Client: What is the target?

Consultant: A DUF7572 domain-containing protein from an unclassified Rhodococcus, possibly just one domain of it.

Client: The target sequence is: MPTATLIEESMSWWQPGTNLYRLSKPLDGHEWIAISVPQNAYDSDATVHPSTAYGASVADHDGNGLVPLRRYPDLTHAETLLAIGYEVTDGTYS

My starting nanobody, numbered sequentially along its chain, is: QVQLQESGGGLVQPGGSLRLSCAASGDVSSILLMGWYRQSPGKQRELVATILNSGTTYHVYSVKGRFTISRENAKNAWYLQMNSLKPEDTGVYYCHALLDEYSSSWGQGTQVTVSS

In silico complex, binder last:
Amino acid sequence: MPTATLIEESMSWWQPGTNLYRLSKPLDGHEWIAISVPQNAYDSDATVHPSTAYGASVADHDGNGLVPLRRYPDLTHAETLLAIGYEVTDGTYS
Amino acid sequence: QVQLQESGGGLVQPGGSLRLSCAASGDVSSILLMGWYRQSPGKQRELVATILNSGTTYHVYSVKGRFTISRENAKNAWYLQMNSLKPEDTGVYYCHALLDEYSSSWGQGTQVTVSS
């Protein structure tokens, strides 16, 4: 399973609950992604956005930086990584 | 649509064991992954373990070696075997099924209380 390395936790210039990861295998051509997990009562979707190596937002191939690459209801950061096919480093597998 | 029902919770002494069950009905073949979560009073709900459709399992560090997630395909059921229970494991346990990028389902929860 390809790996995702946590680069920055809770990036203050993104919404709360947003972590930056470097991917060992690019996702839709992106080596860095930001995963947001909601911190409020209005939004339960985990979202995956492309990022630069230092956590800046990146527009998609259509020039739209607000559309996530992936969206999943009610997932944690760990579950979102698993859902997109990446190993989680803070747990155990079998 | 999928409906989930947890069972198997109860009162147990520290060091004891429980086996939680999550029975699924409806379009069960559409489930992509299943997670067990728990929520203690005054805390946010937290992931405990996940099983992928491939059969790969993931457990958070705090339950490593004590809890085991599993699936029984013939019964459309998922389980959480909880051994060596501690008071800090007390909470309401929920199963959660991801169906696709737009939909998921939650069970109603089952209470687990670890106290002497």

Where does it sit?

Consultant: On a stretch running from the target's Tyr72 and Pro73, through a loop bearing Asp74 and Thr76, into a helix with Ala78, Glu79 and Leu82. CDR3 covers the strand end, CDR2 meets the helix and nearby Val88, and the binder's framework Tyr37 hydrogen-bonds to Glu79 and the backbone of Asp74. All structures and binding effects here are computed estimates that await experimental confirmation.

Client: For the first step, would L98V and S104H in CDR3 hurt how the binder sticks?

Consultant: Yes, they're predicted to hurt badly. The binder's Leu98 lies against the target's Tyr72 and Pro73, and its Ser104 hydrogen-bonds to the target's Asp74. The variant has no reliable placement. Histidine may be too bulky to replace that small hydroxyl, though the swaps can't be separated here.

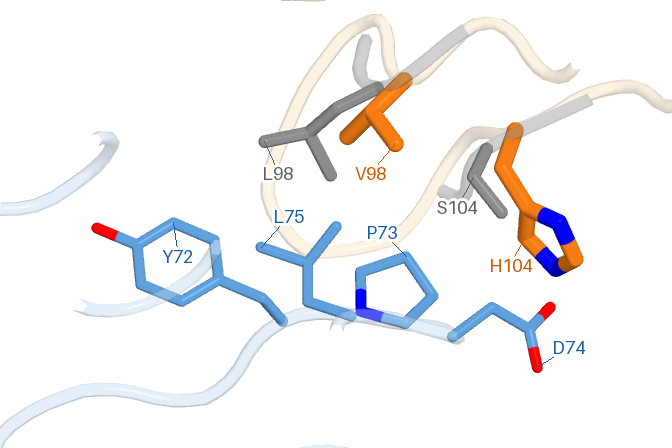
S104H and L98V beside target Tyr72, Pro73 and Asp74, with old side chains gray, new ones orange and target residues blue. Here and below, any dashes link polar atoms that lie close in one sampled model; the text goes by what most predictions agree on, which may be fewer bonds.

Client: Does the version with Y58R and H59I in CDR2 bind better than the incumbent, our best design so far?

Consultant: No, it's predicted to be far poorer. The binder's Tyr58 covers the target's Ala78, Leu82 and Val88, while its His59 has no lasting contact. The variant's position is uncertain, and a charged arginine plausibly suits that greasy patch badly.

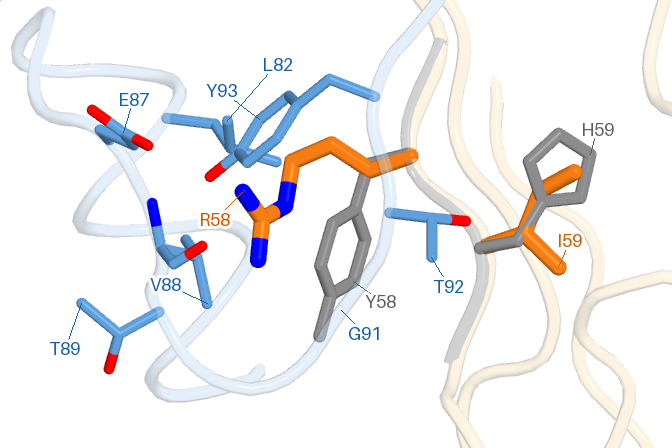
Y58R and H59I, overlaid on the earlier pose, near target Leu82, Val88 and Tyr93.

Client: Do Y58H and H59Q hurt binding?

Consultant: Yes, the prediction is plainly worse, again without a dependable pose. Histidine keeps a ring at binder position 58, but a smaller, more polar one that may cover the patch less well. The starting design remains the incumbent.

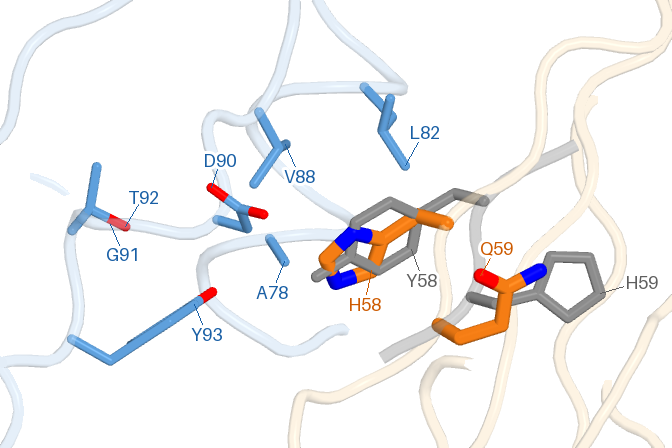
Y58H and H59Q near target Ala78, Leu82 and Val88.

Client: With L52I and T56H in CDR2, does it bind more tightly or more loosely?

Consultant: Neither; it's expected to bind about as well. The binder's Ile52 meets the target's Leu82 just as leucine does, a fair exchange of similar side chains. Its His56 reaches the target's Met1, which threonine doesn't steadily do, but with no evident net gain. Neither swap is kept.

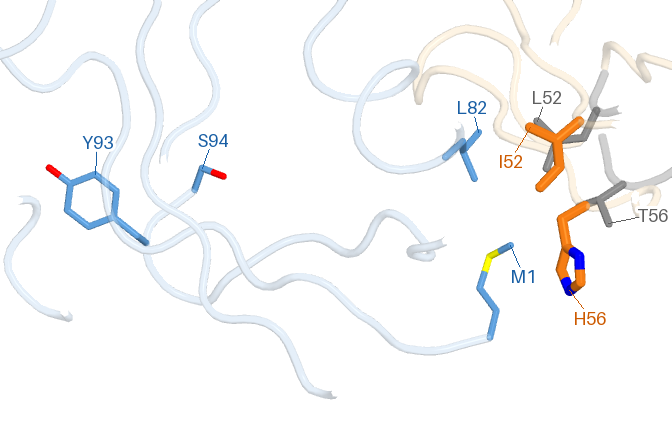
L52I and T56H near target Met1 and Leu82.

Client: What affinity change is expected for L52Y, L98P and Y102F?

Consultant: A large predicted decrease. The binder gives up the leucines that meet the target's Leu82, Tyr72 and Pro73, while its Tyr102 only grazes Pro73. No convincing complex emerges. Tyrosine could crowd the helix, or proline could distort CDR3.

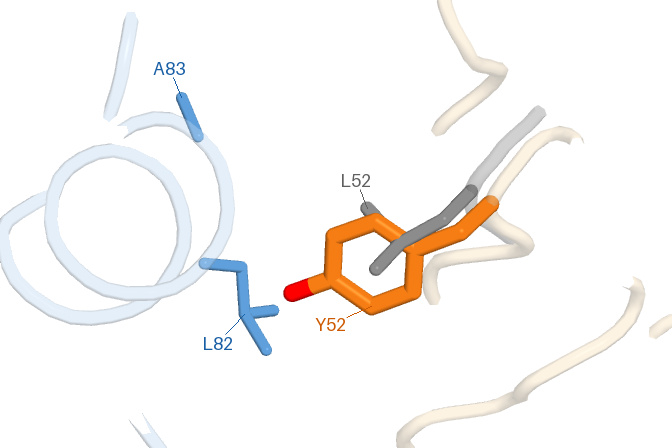
L52Y, overlaid on the earlier pose, beside target Leu82 and Ala83.

Client: What's the effect of L32I, L52V and Y58I?

Consultant: Positive, as modelled, so all three enter the incumbent. The binder's Ile58 keeps the target's Ala78, Leu82 and Val88 and adds Tyr93. Its Val52 still meets Leu82, and position 32 in CDR1 has no steady contact either way. The binder's Leu47 and Val60 also now touch target Tyr93, and its His59 forms a backbone-to-backbone hydrogen bond with target Ser94. Replacing the large ring may let the target's tail settle in, though no swap is isolated.

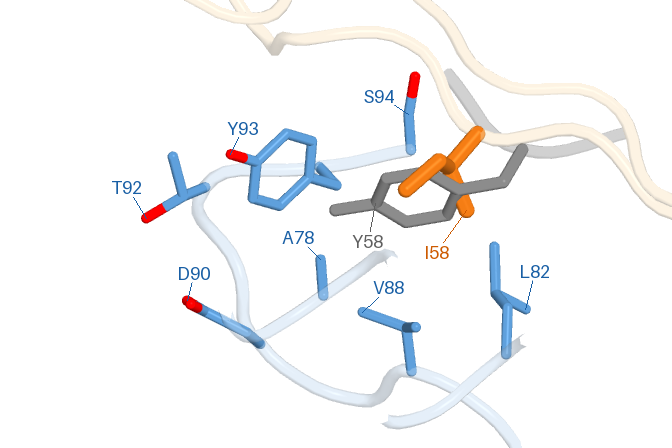
Y58I among target Ala78, Leu82, Val88, Tyr93 and Ser94.

Client: Would M34E, N53E and D100N hurt?

Consultant: Yes, they're predicted to weaken binding. Binder positions 34 and 53 have no steady contact before or after, and position 100 only skims the target. Yet the binder's Tyr37, Thr50 and Glu101 lose their packing against the target's Thr76, Leu82 and Arg70, respectively. The effect looks indirect.

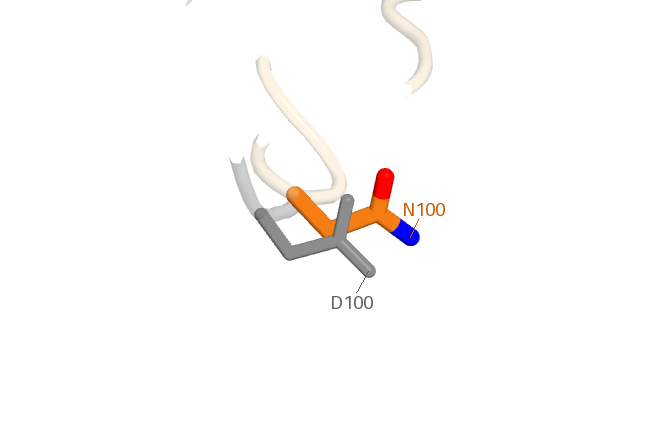
D100N, with no target residue close enough to be drawn.

Client: Is the version with L98V and D100N a better binder?

Consultant: No, it's computed to be poorer. The incumbent's Leu98 spans the target's Tyr72, Pro73 and Leu75, whereas the shorter valine keeps only Leu75. The binder's Ile32 picks up Tyr72, but its Tyr37 loses target Thr76. Binder position 100 stays at the fringe.

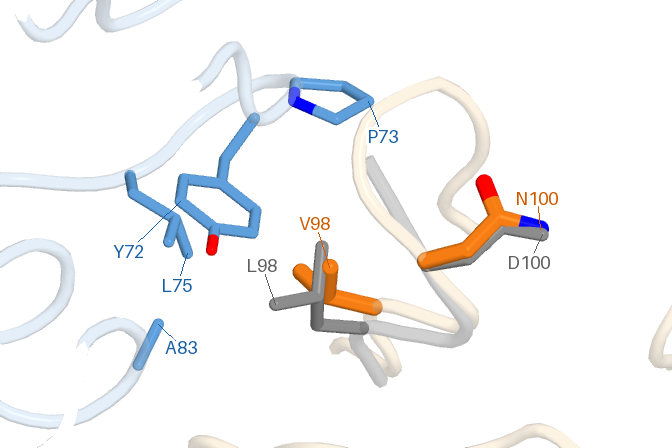
L98V and D100N near target Tyr72, Pro73 and Leu75.

Client: Does combining M34E, L98V and D100N hurt?

Consultant: Yes, severely in the prediction. Again the binder's Val98 keeps only the target's Leu75, and its Ile32 gains Tyr72. The sole sequence difference from the previous step is M34E, so it appears to add harm despite having no steady target contact. This position usually points into a nanobody's core, where a charge could unsettle the fold.

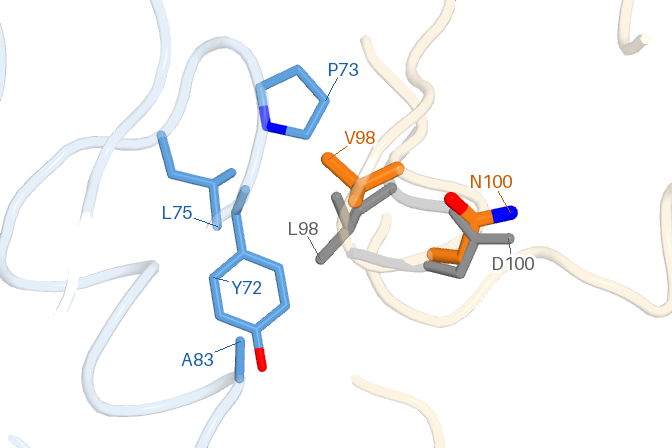
L98V and D100N beside target Tyr72, Pro73, Leu75 and Ala83.

Client: Tighter or looser with V52P, L98K and E101D?

Consultant: Much looser, by prediction, with no trustworthy pose. The incumbent's Val52 and Leu98 both sit on hydrophobic target surface, and its Glu101 forms a salt bridge with the target's Arg70. Proline removes a backbone hydrogen-bond donor, lysine brings charge to a greasy spot, and aspartate has less reach. Any could contribute.

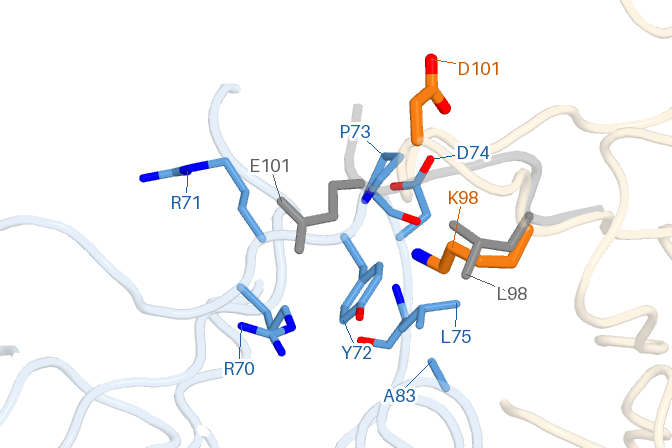
L98K and E101D, overlaid on the earlier pose, near target Arg70, Tyr72, Pro73 and Leu75.

Client: What's the expected affinity change for S30D, I31A and L98V?

Consultant: None to speak of is predicted, so the incumbent stays. Binder positions 30 and 31 make no steady contact in either form. Its Val98 holds the target's Pro73 and Leu75, while its Ile32 takes over Tyr72 and adds Ala83. Losses may offset that, including the hydrogen bond from binder Tyr37 to the target's Asp74 backbone and the contact of binder Thr50 with target Leu82.

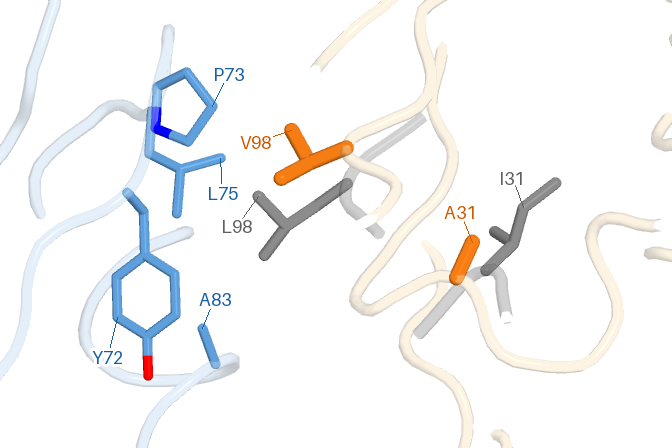
L98V and I31A near target Tyr72, Pro73, Leu75 and Ala83.

Client: And the effect of I31A, T56N and L99P?

Consultant: Positive, the prediction says, and all three carry forward. The binder's Asn56 rests against the target's Met1, which threonine only brushes. Positions 31 and 99 stay off the target, but binder Ile32, Ile58 and Ser104 gain packing against target Tyr72, Ser94 and Asp74, respectively. Binder Tyr37 loses its bond to the Asp74 backbone, and binder Glu101 its packing against Arg70. Proline may steady CDR3, though the credit can't be divided.

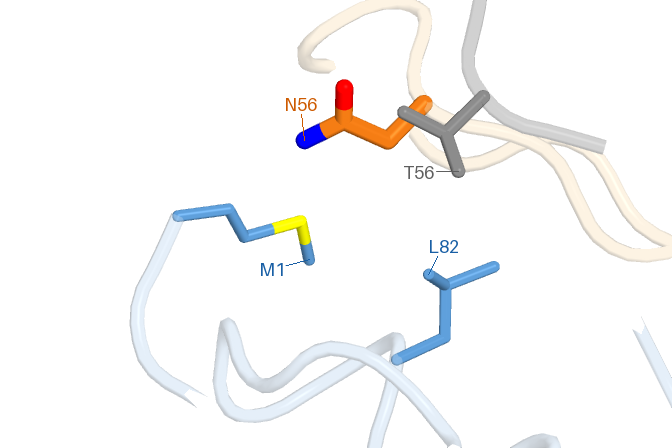
T56N beside target Met1 and Leu82.

Client: Would G35K, V52L and L98M hurt how it sticks?

Consultant: Yes, they're predicted to hurt greatly, and the complex becomes uncertain. The binder's Val52 and Leu98, against the target's Leu82 and its Tyr72 to Leu75 stretch, are both replaced by other hydrophobic residues, and the starting design accommodates Leu52. I suspect lysine overfills the space at binder Gly35, although glycine itself makes no steady contact.

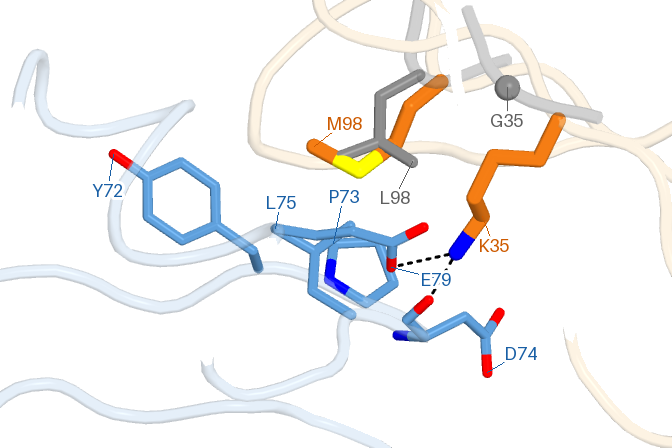
L98M and G35K near target Tyr72, Pro73, Leu75 and Glu79.

Client: Is the version with A31I, I32Q and S104E better than the incumbent?

Consultant: No, it's modelled as far poorer, with no settled position. A31I restores a binder residue that lacks steady contacts. Glutamine replaces the hydrophobic Ile32 that meets the target's Tyr72, and glutamate replaces the serine bonded to the target's Asp74. Setting acid against acid probably repels, and both size and charge differ sharply from serine.

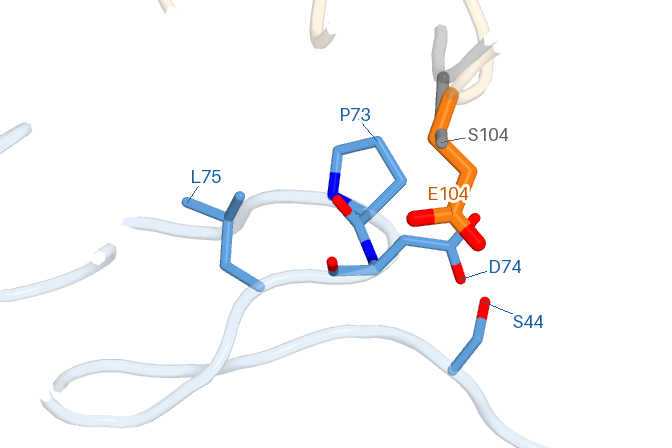
S104E, overlaid on the earlier pose, beside target Pro73, Asp74 and Leu75.

Client: Do I58F and E101Y hurt binding?

Consultant: Yes, a large loss is predicted, and the placement is unreliable. The binder's Ile58 nestles between the target's helix, Val88, Tyr93 and Ser94, and its Glu101 lies against target Tyr72. Phenylalanine is hydrophobic too, so its shape may be the problem, but the new tyrosine could also be responsible.

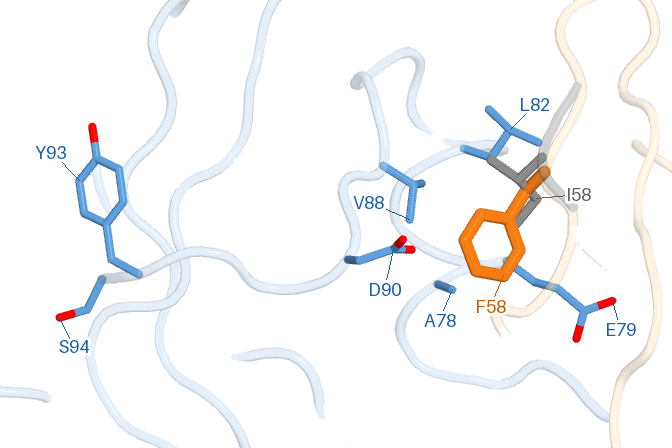
I58F among target Ala78, Leu82, Val88, Tyr93 and Ser94.

Client: With T50A and L98V, is binding tighter or looser?

Consultant: Tighter, as computed, and both join the incumbent. The binder's Thr50 hydrogen-bonds to the target's Glu79 and touches Leu82; alanine only grazes them, but binder Leu33 now meets Glu79. Its Val98 keeps the target's Pro73 and Leu75 while releasing Tyr72. Other contacts go too, including binder Trp106's hydrogen bond to target Asp74, so the contacts don't readily explain the gain. Smaller side chains may allow a closer fit, and valine's value seems to depend on its company.

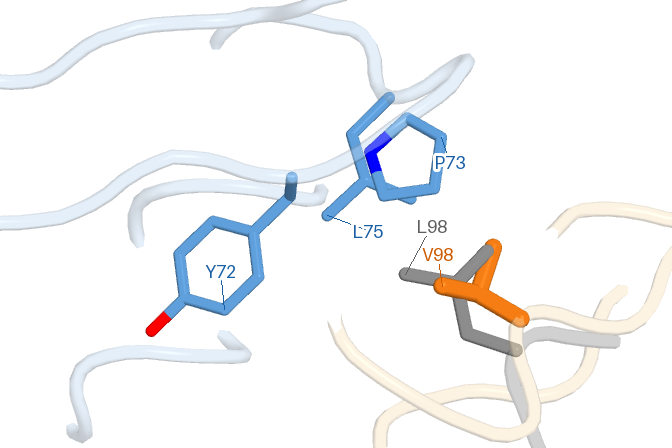
L98V beside target Tyr72, Pro73 and Leu75.

Client: What affinity change is expected for I32L, I58Y and D100N?

Consultant: A large predicted decrease, with no dependable pose. The binder's Ile32 meets the target's Tyr72, its Ile58 meets the helix and Ser94, and its Asp100 just skims Pro73. Leucine and tyrosine are the starting residues, so the reshaped interface may no longer accommodate them. D100N, present only in losing variants, is also suspect.

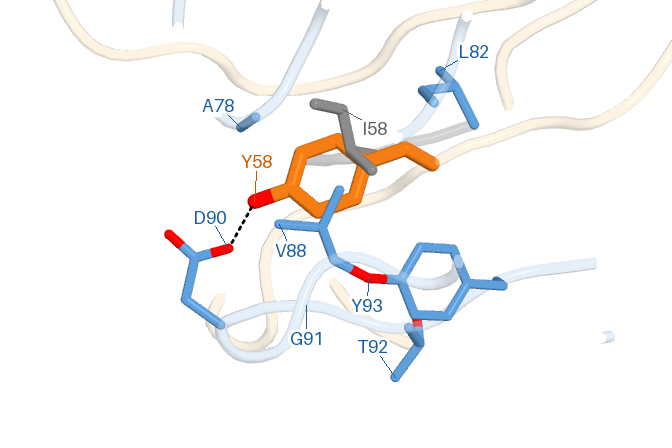
I58Y near target Ala78, Leu82, Val88 and Tyr93.

Client: Which design comes out best overall?

Consultant: The one carrying I31A, L32I, T50A, L52V, T56N, Y58I, L98V and L99P. It's predicted to bind far better than the start, with a confidently modelled interface.

Its sequence is: QVQLQESGGGLVQPGGSLRLSCAASGDVSSAILMGWYRQSPGKQRELVAAIVNSGNTIHVYSVKGRFTISRENAKNAWYLQMNSLKPEDTGVYYCHAVPDEYSSSWGQGTQVTVSS

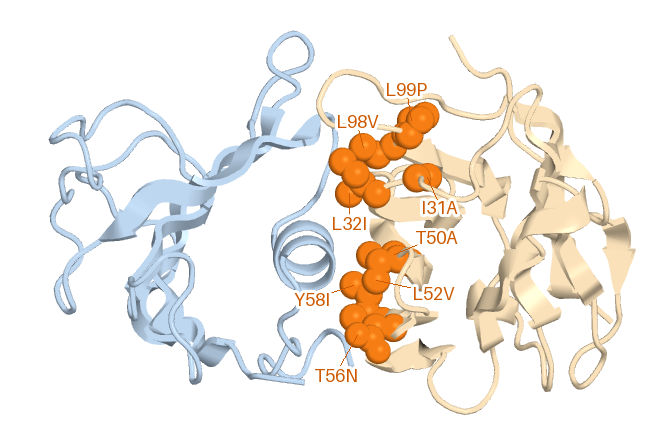
The whole final complex, with the target pale blue, the binder pale orange and side chains that differ from the start as orange spheres.

Client: So what does this target want from a binder?

Consultant: The predictions favor compact hydrophobic side chains: binder Val52 and Ile58 on the helix around target Leu82, Ile32 on target Tyr72, and Val98 on target Pro73 and Leu75, although leucine also serves at 98. The target's acids are met by hydroxyls, with binder Ser104 bonding to Asp74 and Tyr37 to Glu79. The target's tail, Thr92 to Ser94, is held by backbone hydrogen bonds involving binder Leu47, His59 and Tyr61, while binder Asn56 touches target Met1.

They also favor keeping binder position 50 small, and disfavor charge at 34, 35 or 98, bulky or acidic residues at 104, and rings or arginine in place of Ile58. Most of those warnings come from combined swaps, so they remain inferences.